Substitutions in a minibinder against RNA pseudouridylate synthase

The target is RNA pseudouridylate synthase: MNIKIIFEDKDILVVEKPPKVPCQSDKTSDDNMMSILNRPYLGLIHRLDRPVGGVMVYAKNEKTNSFLSKEVSSRRLYKEYLTVVCGKPENNEGELKDYLKKLRTINMSKVVDEKTPGAKEAILEYKVLESKDTEEYGTLSLIKVILKTGRHHQIRVQLSNAGFPIWGDNKYNKTFVKKKGWTQIALWAYRIRFNHPKEKQYMDFTSMPYDEYPWNLF

The starting minibinder is: MTDEEAYAEIERRLGRKLTPRLKLFYRIMKKVIRADPDNPPDPKSFQLMTDGPFSAEGRRIVIELARR

Modelled complex:
Amino acid sequence: MNIKIIFEDKDILVVEKPPKVPCQSDKTSDDNMMSILNRPYLGLIHRLDRPVGGVMVYAKNEKTNSFLSKEVSSRRLYKEYLTVVCGKPENNEGELKDYLKKLRTINMSKVVDEKTPGAKEAILEYKVLESKDTEEYGTLSLIKVILKTGRHHQIRVQLSNAGFPIWGDNKYNKTFVKKKGWTQIALWAYRIRFNHPKEKQYMDFTSMPYDEYPWNLF
Amino acid sequence: MTDEEAYAEIERRLGRKLTPRLKLFYRIMKKVIRADPDNPPDPKSFQLMTDGPFSAEGRRIVIELARR
């Protein structure tokens, strides 16, 4: 499998992660992004869910790993996603602030009360770009998401809890939970922006989803 | 300007036909830019290589028309 490289220098490697490829080794024997890319050093700065495709950055040395990890923790690495949801939010834009708890035994997360032990704050903003009525799925909406935090399954859980779950999400969208066969979740890591670790340069990388349903409705 | 008019203009300026993926790119980029016009993507960092070569000029043209 060939991974598309968007940008590479001695400090960073920016790639388009294909859907269904894990960011690092997991309990499966499946190839992962780090083993496929195969560099002397690759540092994982942020991760995408296994089914989710889009733009990612890896550090190529320890100093870069430390620098970019600080940018992530201080919220100076900005991430935007595109998604197609079932339904249409009442407002064309908004903020979702929730508290999430990871349920490790079933590899899911859920919205919990702030005081719940293990609860972590999860914040995202969204903008509805367009909505289309469909015969099979009702109204579908193309939405841009701006992440403020990066919690496990955050976008998927928060959008589902708000009443407009992601099309094709087999964990958080009831229409797809028991559906036979594979349906590709309509969630794409569209854009990342961050300071270059060494050069005085602000980096801005994008990737667009594939020309397939439901993306091609818009 | 309609989407079809934009495709024709892009094709005219680049001297080639647009693939369905490049047309989708234009439509989504237009919506993204109109939703956040002060923060457009950098045309030098576009990811369109899978639909064939698309020059930096072509990427700039797409963003230009999407902003109209």

All structures and binding outcomes here are computer predictions, and none has been measured.

Step 1 is L24N+F25W, and modeling suggests that the binder retains about the same affinity. Both positions lie on its second helix. L24 rests against target D211 and W215, whereas N24 touches D211 and N216 and hydrogen bonds to the backbone of W215 and F218. W25 meets target M208 just as F25 does. The new polar bonds may offset the lost hydrophobic contact. The starting design remains the baseline, the best version so far.

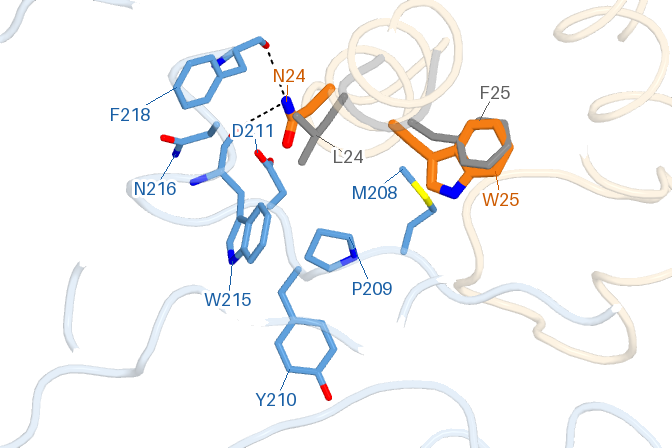
L24N+F25W near target M208, D211, W215, N216 and F218, with old side chains gray, new ones orange and target residues blue. Throughout, dashed lines are the polar contacts of just the one model drawn; the text follows the consensus of the predictions, so the two can differ.

Carrying F46P in step 2, the binder is predicted to bind better than the baseline. F46, in a loop, only grazes target T206, while proline settles against target F7, Q201 and M203. Proline restricts the backbone and may hold the loop in a shape that suits this largely nonpolar patch. Elsewhere, binder D36 gains a salt bridge to target K127, and binder N39 a hydrogen bond to target Y78. F46P joins the baseline.

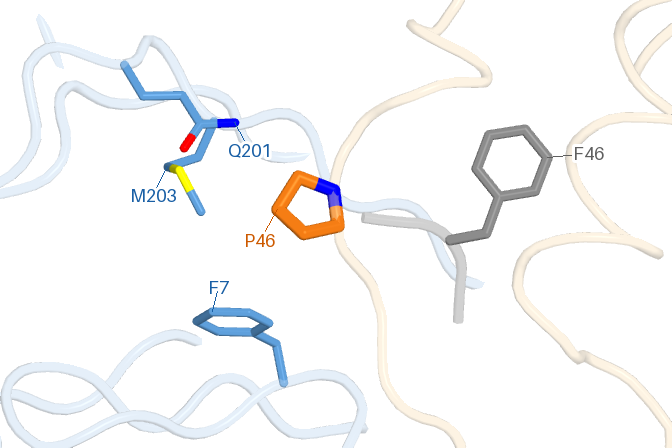
F46P beside target F7, Q201 and M203, with the old binder overlaid on the new pose.

With L24F+L48K in step 3, the binder is expected to hold the target more firmly. F24 keeps leucine's contacts with target D211 and W215 and extends to P209, Y210 and N216. Loop position 48 makes only glancing contact before and after. The broader fit of the aromatic ring is therefore the likelier cause, though neither substitution is tested alone. Both are carried forward.

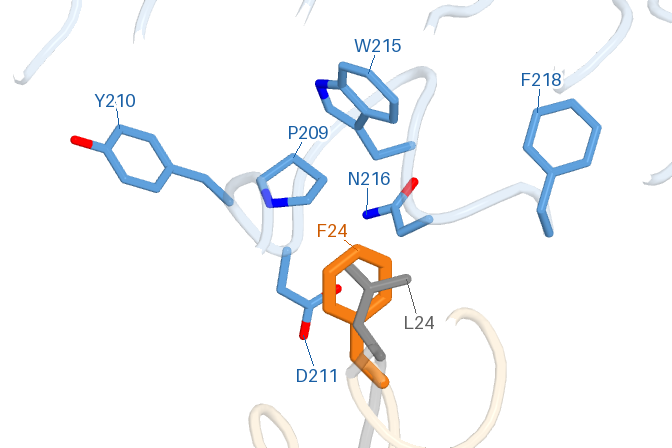
L24F among target P209, Y210, D211, W215 and N216.

After S45R+D51N in step 4, the binder shows a predicted loss in affinity. In the loop, R45 trades serine's hydrogen bond to the target D204 backbone for one to the Y202 backbone, and position 51 leaves target K4 for I6, F205 and T206. Meanwhile binder I28, D36 and N39 lose their respective links to target F218, K127 and Y78, which may outweigh the local gains. The baseline stays.

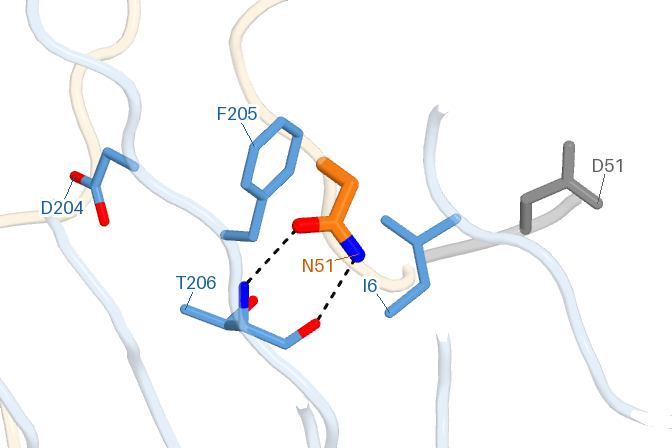
D51N near target I6, F205 and T206, with the old binder overlaid on the new pose.

Introduce R21W+D36Q in step 5 and what you get is a large decline in computed binding. On the second helix, W21 leans on target D211, which R21 only brushes. In the loop, D36 forms salt bridges with target K127 and K144, but neutral Q36 manages just a hydrogen bond to K144, and the binder shifts on the target. Losing the charge beside those lysines is a plausible cause, although tryptophan may contribute. Neither is kept.

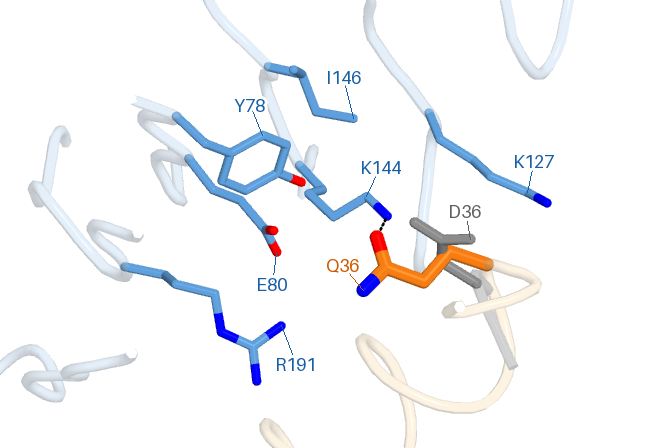
D36Q near target E80, K127 and K144.

Modeling suggests that with F25M+V32E, step 6, the binder loses affinity. Both sit on the second helix. M25 keeps target M208 and adds Y190 and T206. V32 lies against target Y190; E32 hydrogen bonds to it and pairs with K144, but also brings its negative charge close to target E80. The binder shifts, and its F24 loses target Y210, D211 and N216, so the new salt bridge may come at the expense of packing. The baseline is unchanged.

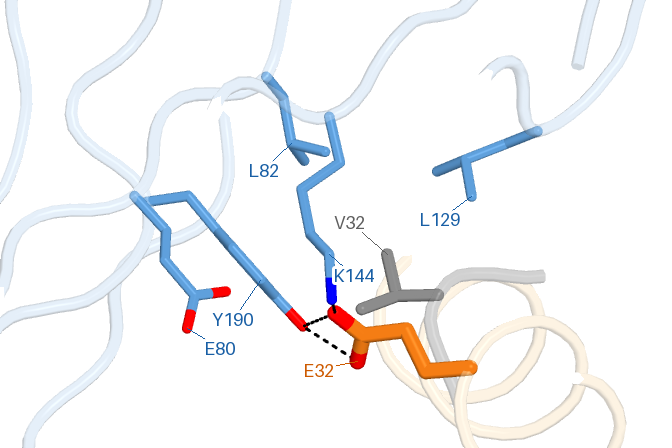
V32E near target E80, K144 and Y190.

Carrying P53L in step 7, the binder is impaired in predicted binding. The loop proline sits against target T206 and M208, whereas leucine finds no lasting partner. Binder D51 gains a salt bridge to target K4, apparently too little to compensate. Staying in touch with this stretch of the target seems to matter, and the leucine is dropped.

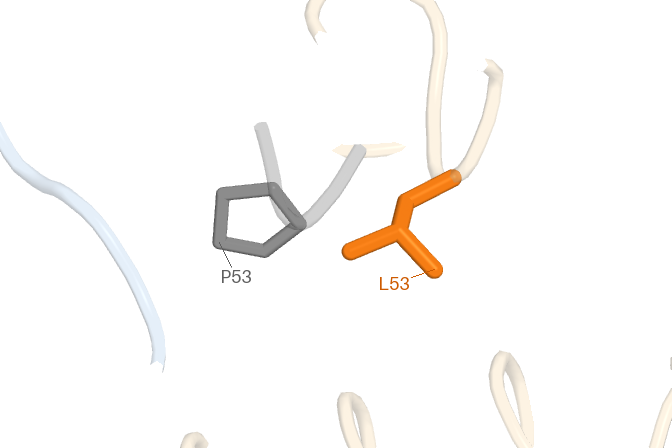
P53L, with the old binder overlaid on the new pose and no target residue near enough to draw.

With K31E+D36P in step 8, the modeled binder holds the target far less firmly. On the second helix, K31 pairs with target E130, while E31 turns to target K127 and K144. Those are the usual partners of binder D36, whose replacement by proline leaves only a faint contact with target R193. The binder docks differently, suggesting that these charges help set its position. Both substitutions are discarded.

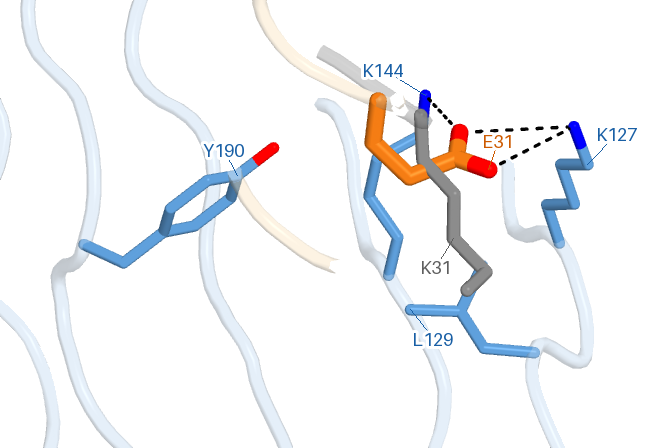
K31E near target K127, L129 and K144, with the old binder overlaid on the new pose.

After V32F+Q47Y in step 9, computed affinity falls below the baseline. F32 keeps target Y190 and adds E80, L82 and K144, while Y47 in the loop preserves glutamine's contacts with target I6, F205 and T206. However, binder I28 loses target F218, and binder D36 loses its bridge to target K127. The larger rings may disturb the fit around them, and neither is retained.

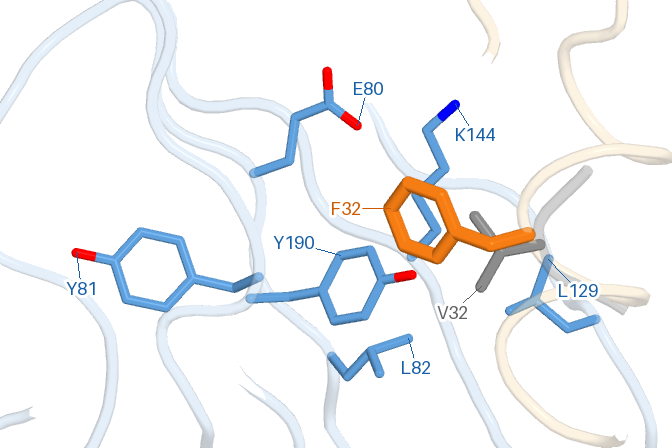
V32F among target E80, L82, K144 and Y190.

Introduce R21Q+P40A in step 10 and you get essentially no shift in predicted binding. Q21 replaces arginine's marginal contacts with hydrogen bonds to the target backbone at P209 and D211 and packing against Y210. A40 keeps the loop's backbone hydrogen bond to target R191, which needs no particular side chain. The contacts do not explain why the added bonds bring no benefit. The baseline stands.

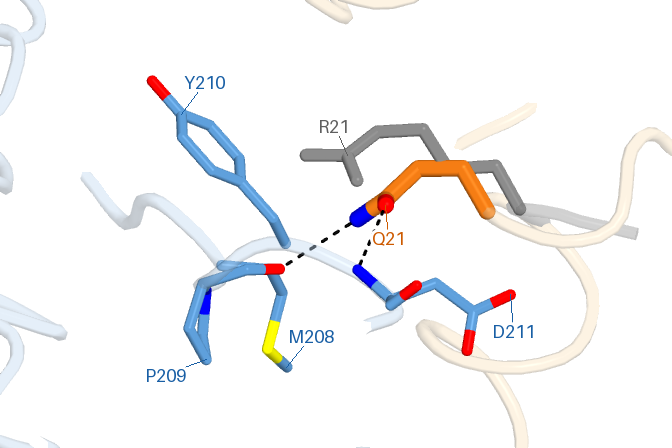
R21Q beside target P209, Y210 and D211.

Step 11 is R27D+Q47K, and modeling suggests a large loss of affinity. R27, on the second helix, hydrogen bonds to the target F218 backbone. Binder Q47 lies against target I6 and F205 and bonds to the T206 backbone. Neither replacement keeps a stable contact. Loosening helix and loop together could explain the size of the drop, and the pair is set aside.

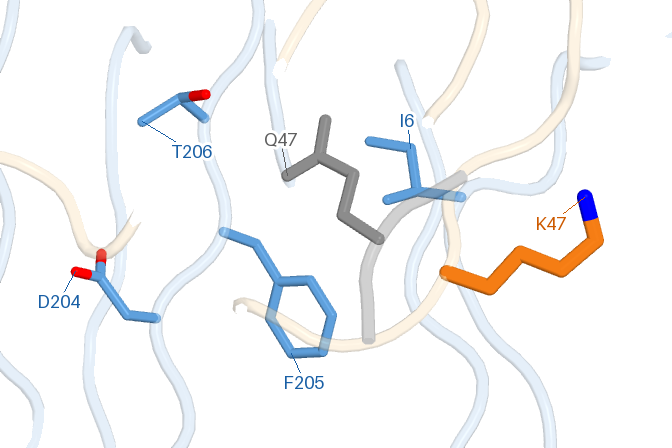
Q47K near target I6, F205 and T206.

Carrying Q47F+D51F in step 12, the binder is predicted to be severely impaired. F47 touches target F7 and F205, but its ring cannot supply glutamine's hydrogen bond to the T206 backbone. F51 gives up aspartate's contact with target K4 and hardly reaches T206. Exposed backbone on a target strand probably favors a polar partner over extra hydrophobic bulk. The baseline stays.

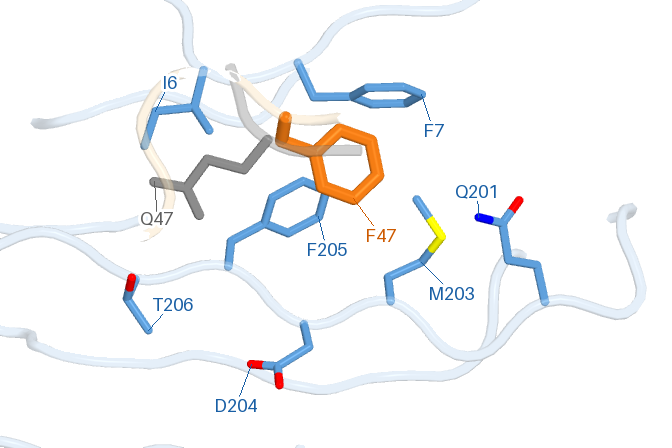
Q47F near target I6, F7, F205 and T206.

With N39W+Q47R in step 13, the binder is expected to hold the target less firmly. Loop residue N39 hydrogen bonds to target Y78 and E80, whereas W39 bonds to Y190 and rests on R191. R47 leaves glutamine's site for target Y202, close to the positive R191 and R193. The binder shifts, perhaps through both bulk and charge repulsion. Neither substitution goes forward.

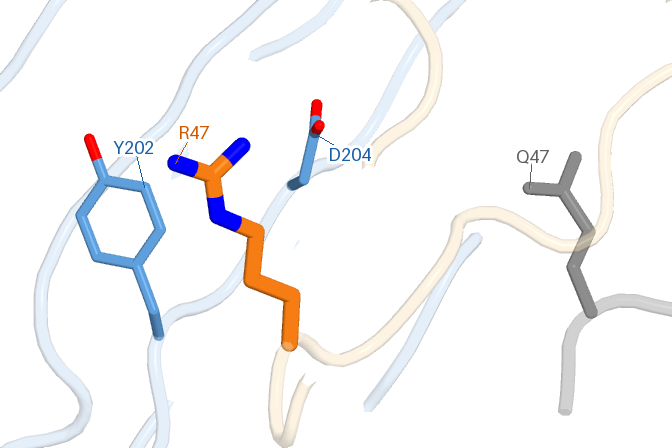
Q47R near target Y202 and D204, with the old binder overlaid on the new pose.

After F25N+P53N in step 14, the binder shows a predicted gain in affinity over the baseline. N25 still touches target M208, so that contact needs no ring. N53 exchanges proline's packing on target T206 and M208 for contact with S207 and a hydrogen bond to its backbone. Binder R21 also regains links to target E16 and the M208 backbone, and binder I28 reaches target L142. Either asparagine could be responsible, and both enter the baseline.

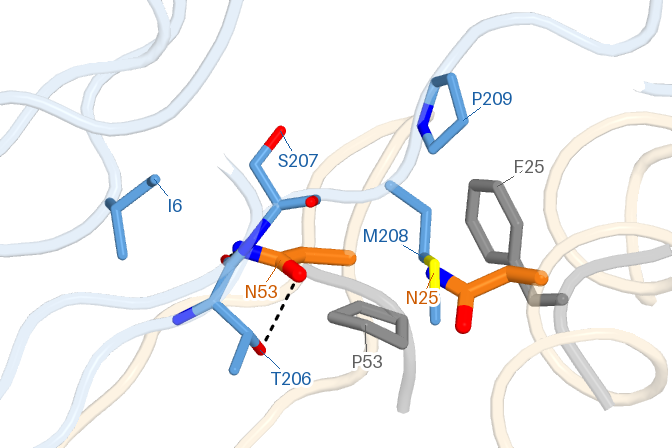
F25N+P53N near target T206, S207 and M208.

Introduce D36A in step 15 and the result is a decline in modeled binding. Alanine loses the salt bridges to target K127 and K144, and nearby binder N39 loses its hydrogen bonds to target Y78 and E80. This lone substitution suggests that aspartate is worth having despite the like charge of target E80 nearby. D36 stays.

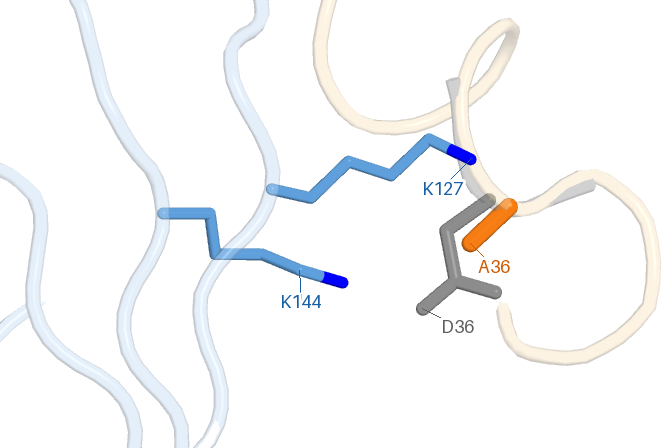
D36A beside target K127 and K144.

Modeling suggests that upon N39R+P41K, step 16, the binder loses affinity. R39 forfeits asparagine's hydrogen bonds to target Y78, E80 and R193 and puts a positive charge near R191. K41 loses proline's contact with target T206 and finds no steady replacement. Repulsion and a looser loop are both plausible causes, and the baseline is kept.

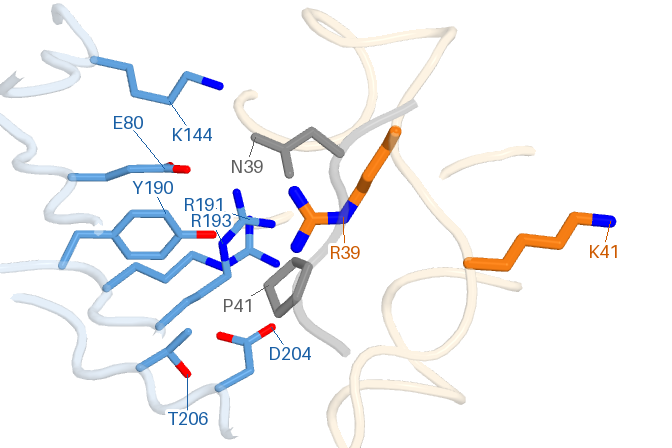
N39R+P41K near target E80, R191, R193 and T206.

The best design is the one from step 14, which carries L24F+F25N+F46P+L48K+P53N and is predicted to bind far better than the start, with a confidently modeled interface: MTDEEAYAEIERRLGRKLTPRLKFNYRIMKKVIRADPDNPPDPKSPQKMTDGNFSAEGRRIVIELARR

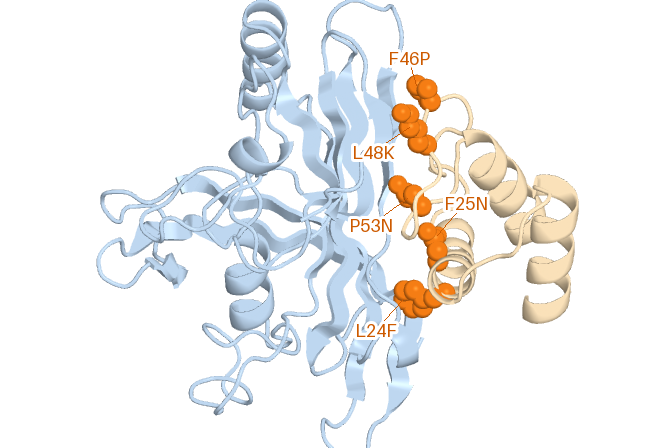
The final complex, with the target pale blue, the binder pale orange and side chains that differ from the start as orange spheres.

On the binder's second helix, the predictions favor an aromatic ring at 24 against target P209, Y210 and W215, modest hydrophobic side chains at 28 and 32, and a positive residue at 31 facing target E130. In the following loop, they favor aspartate at 36 for target K127 and K144, and proline at 46 against target F7 and M203, each supported by a substitution made alone. Neutral amides suit 39, near target Y78 and E80, and 47 and 53, along the target backbone at T206 and S207, although the evidence for these comes from paired substitutions.

The same predictions argue against removing the charge at 36, placing positive side chains near target R191 and R193, and putting glutamate or a large ring at 32. Every pair that replaces binder Q47 also fares worse. Added contacts at one position are no assurance of better predicted binding, especially when binder D36 loses its salt bridge to target K127 in the process.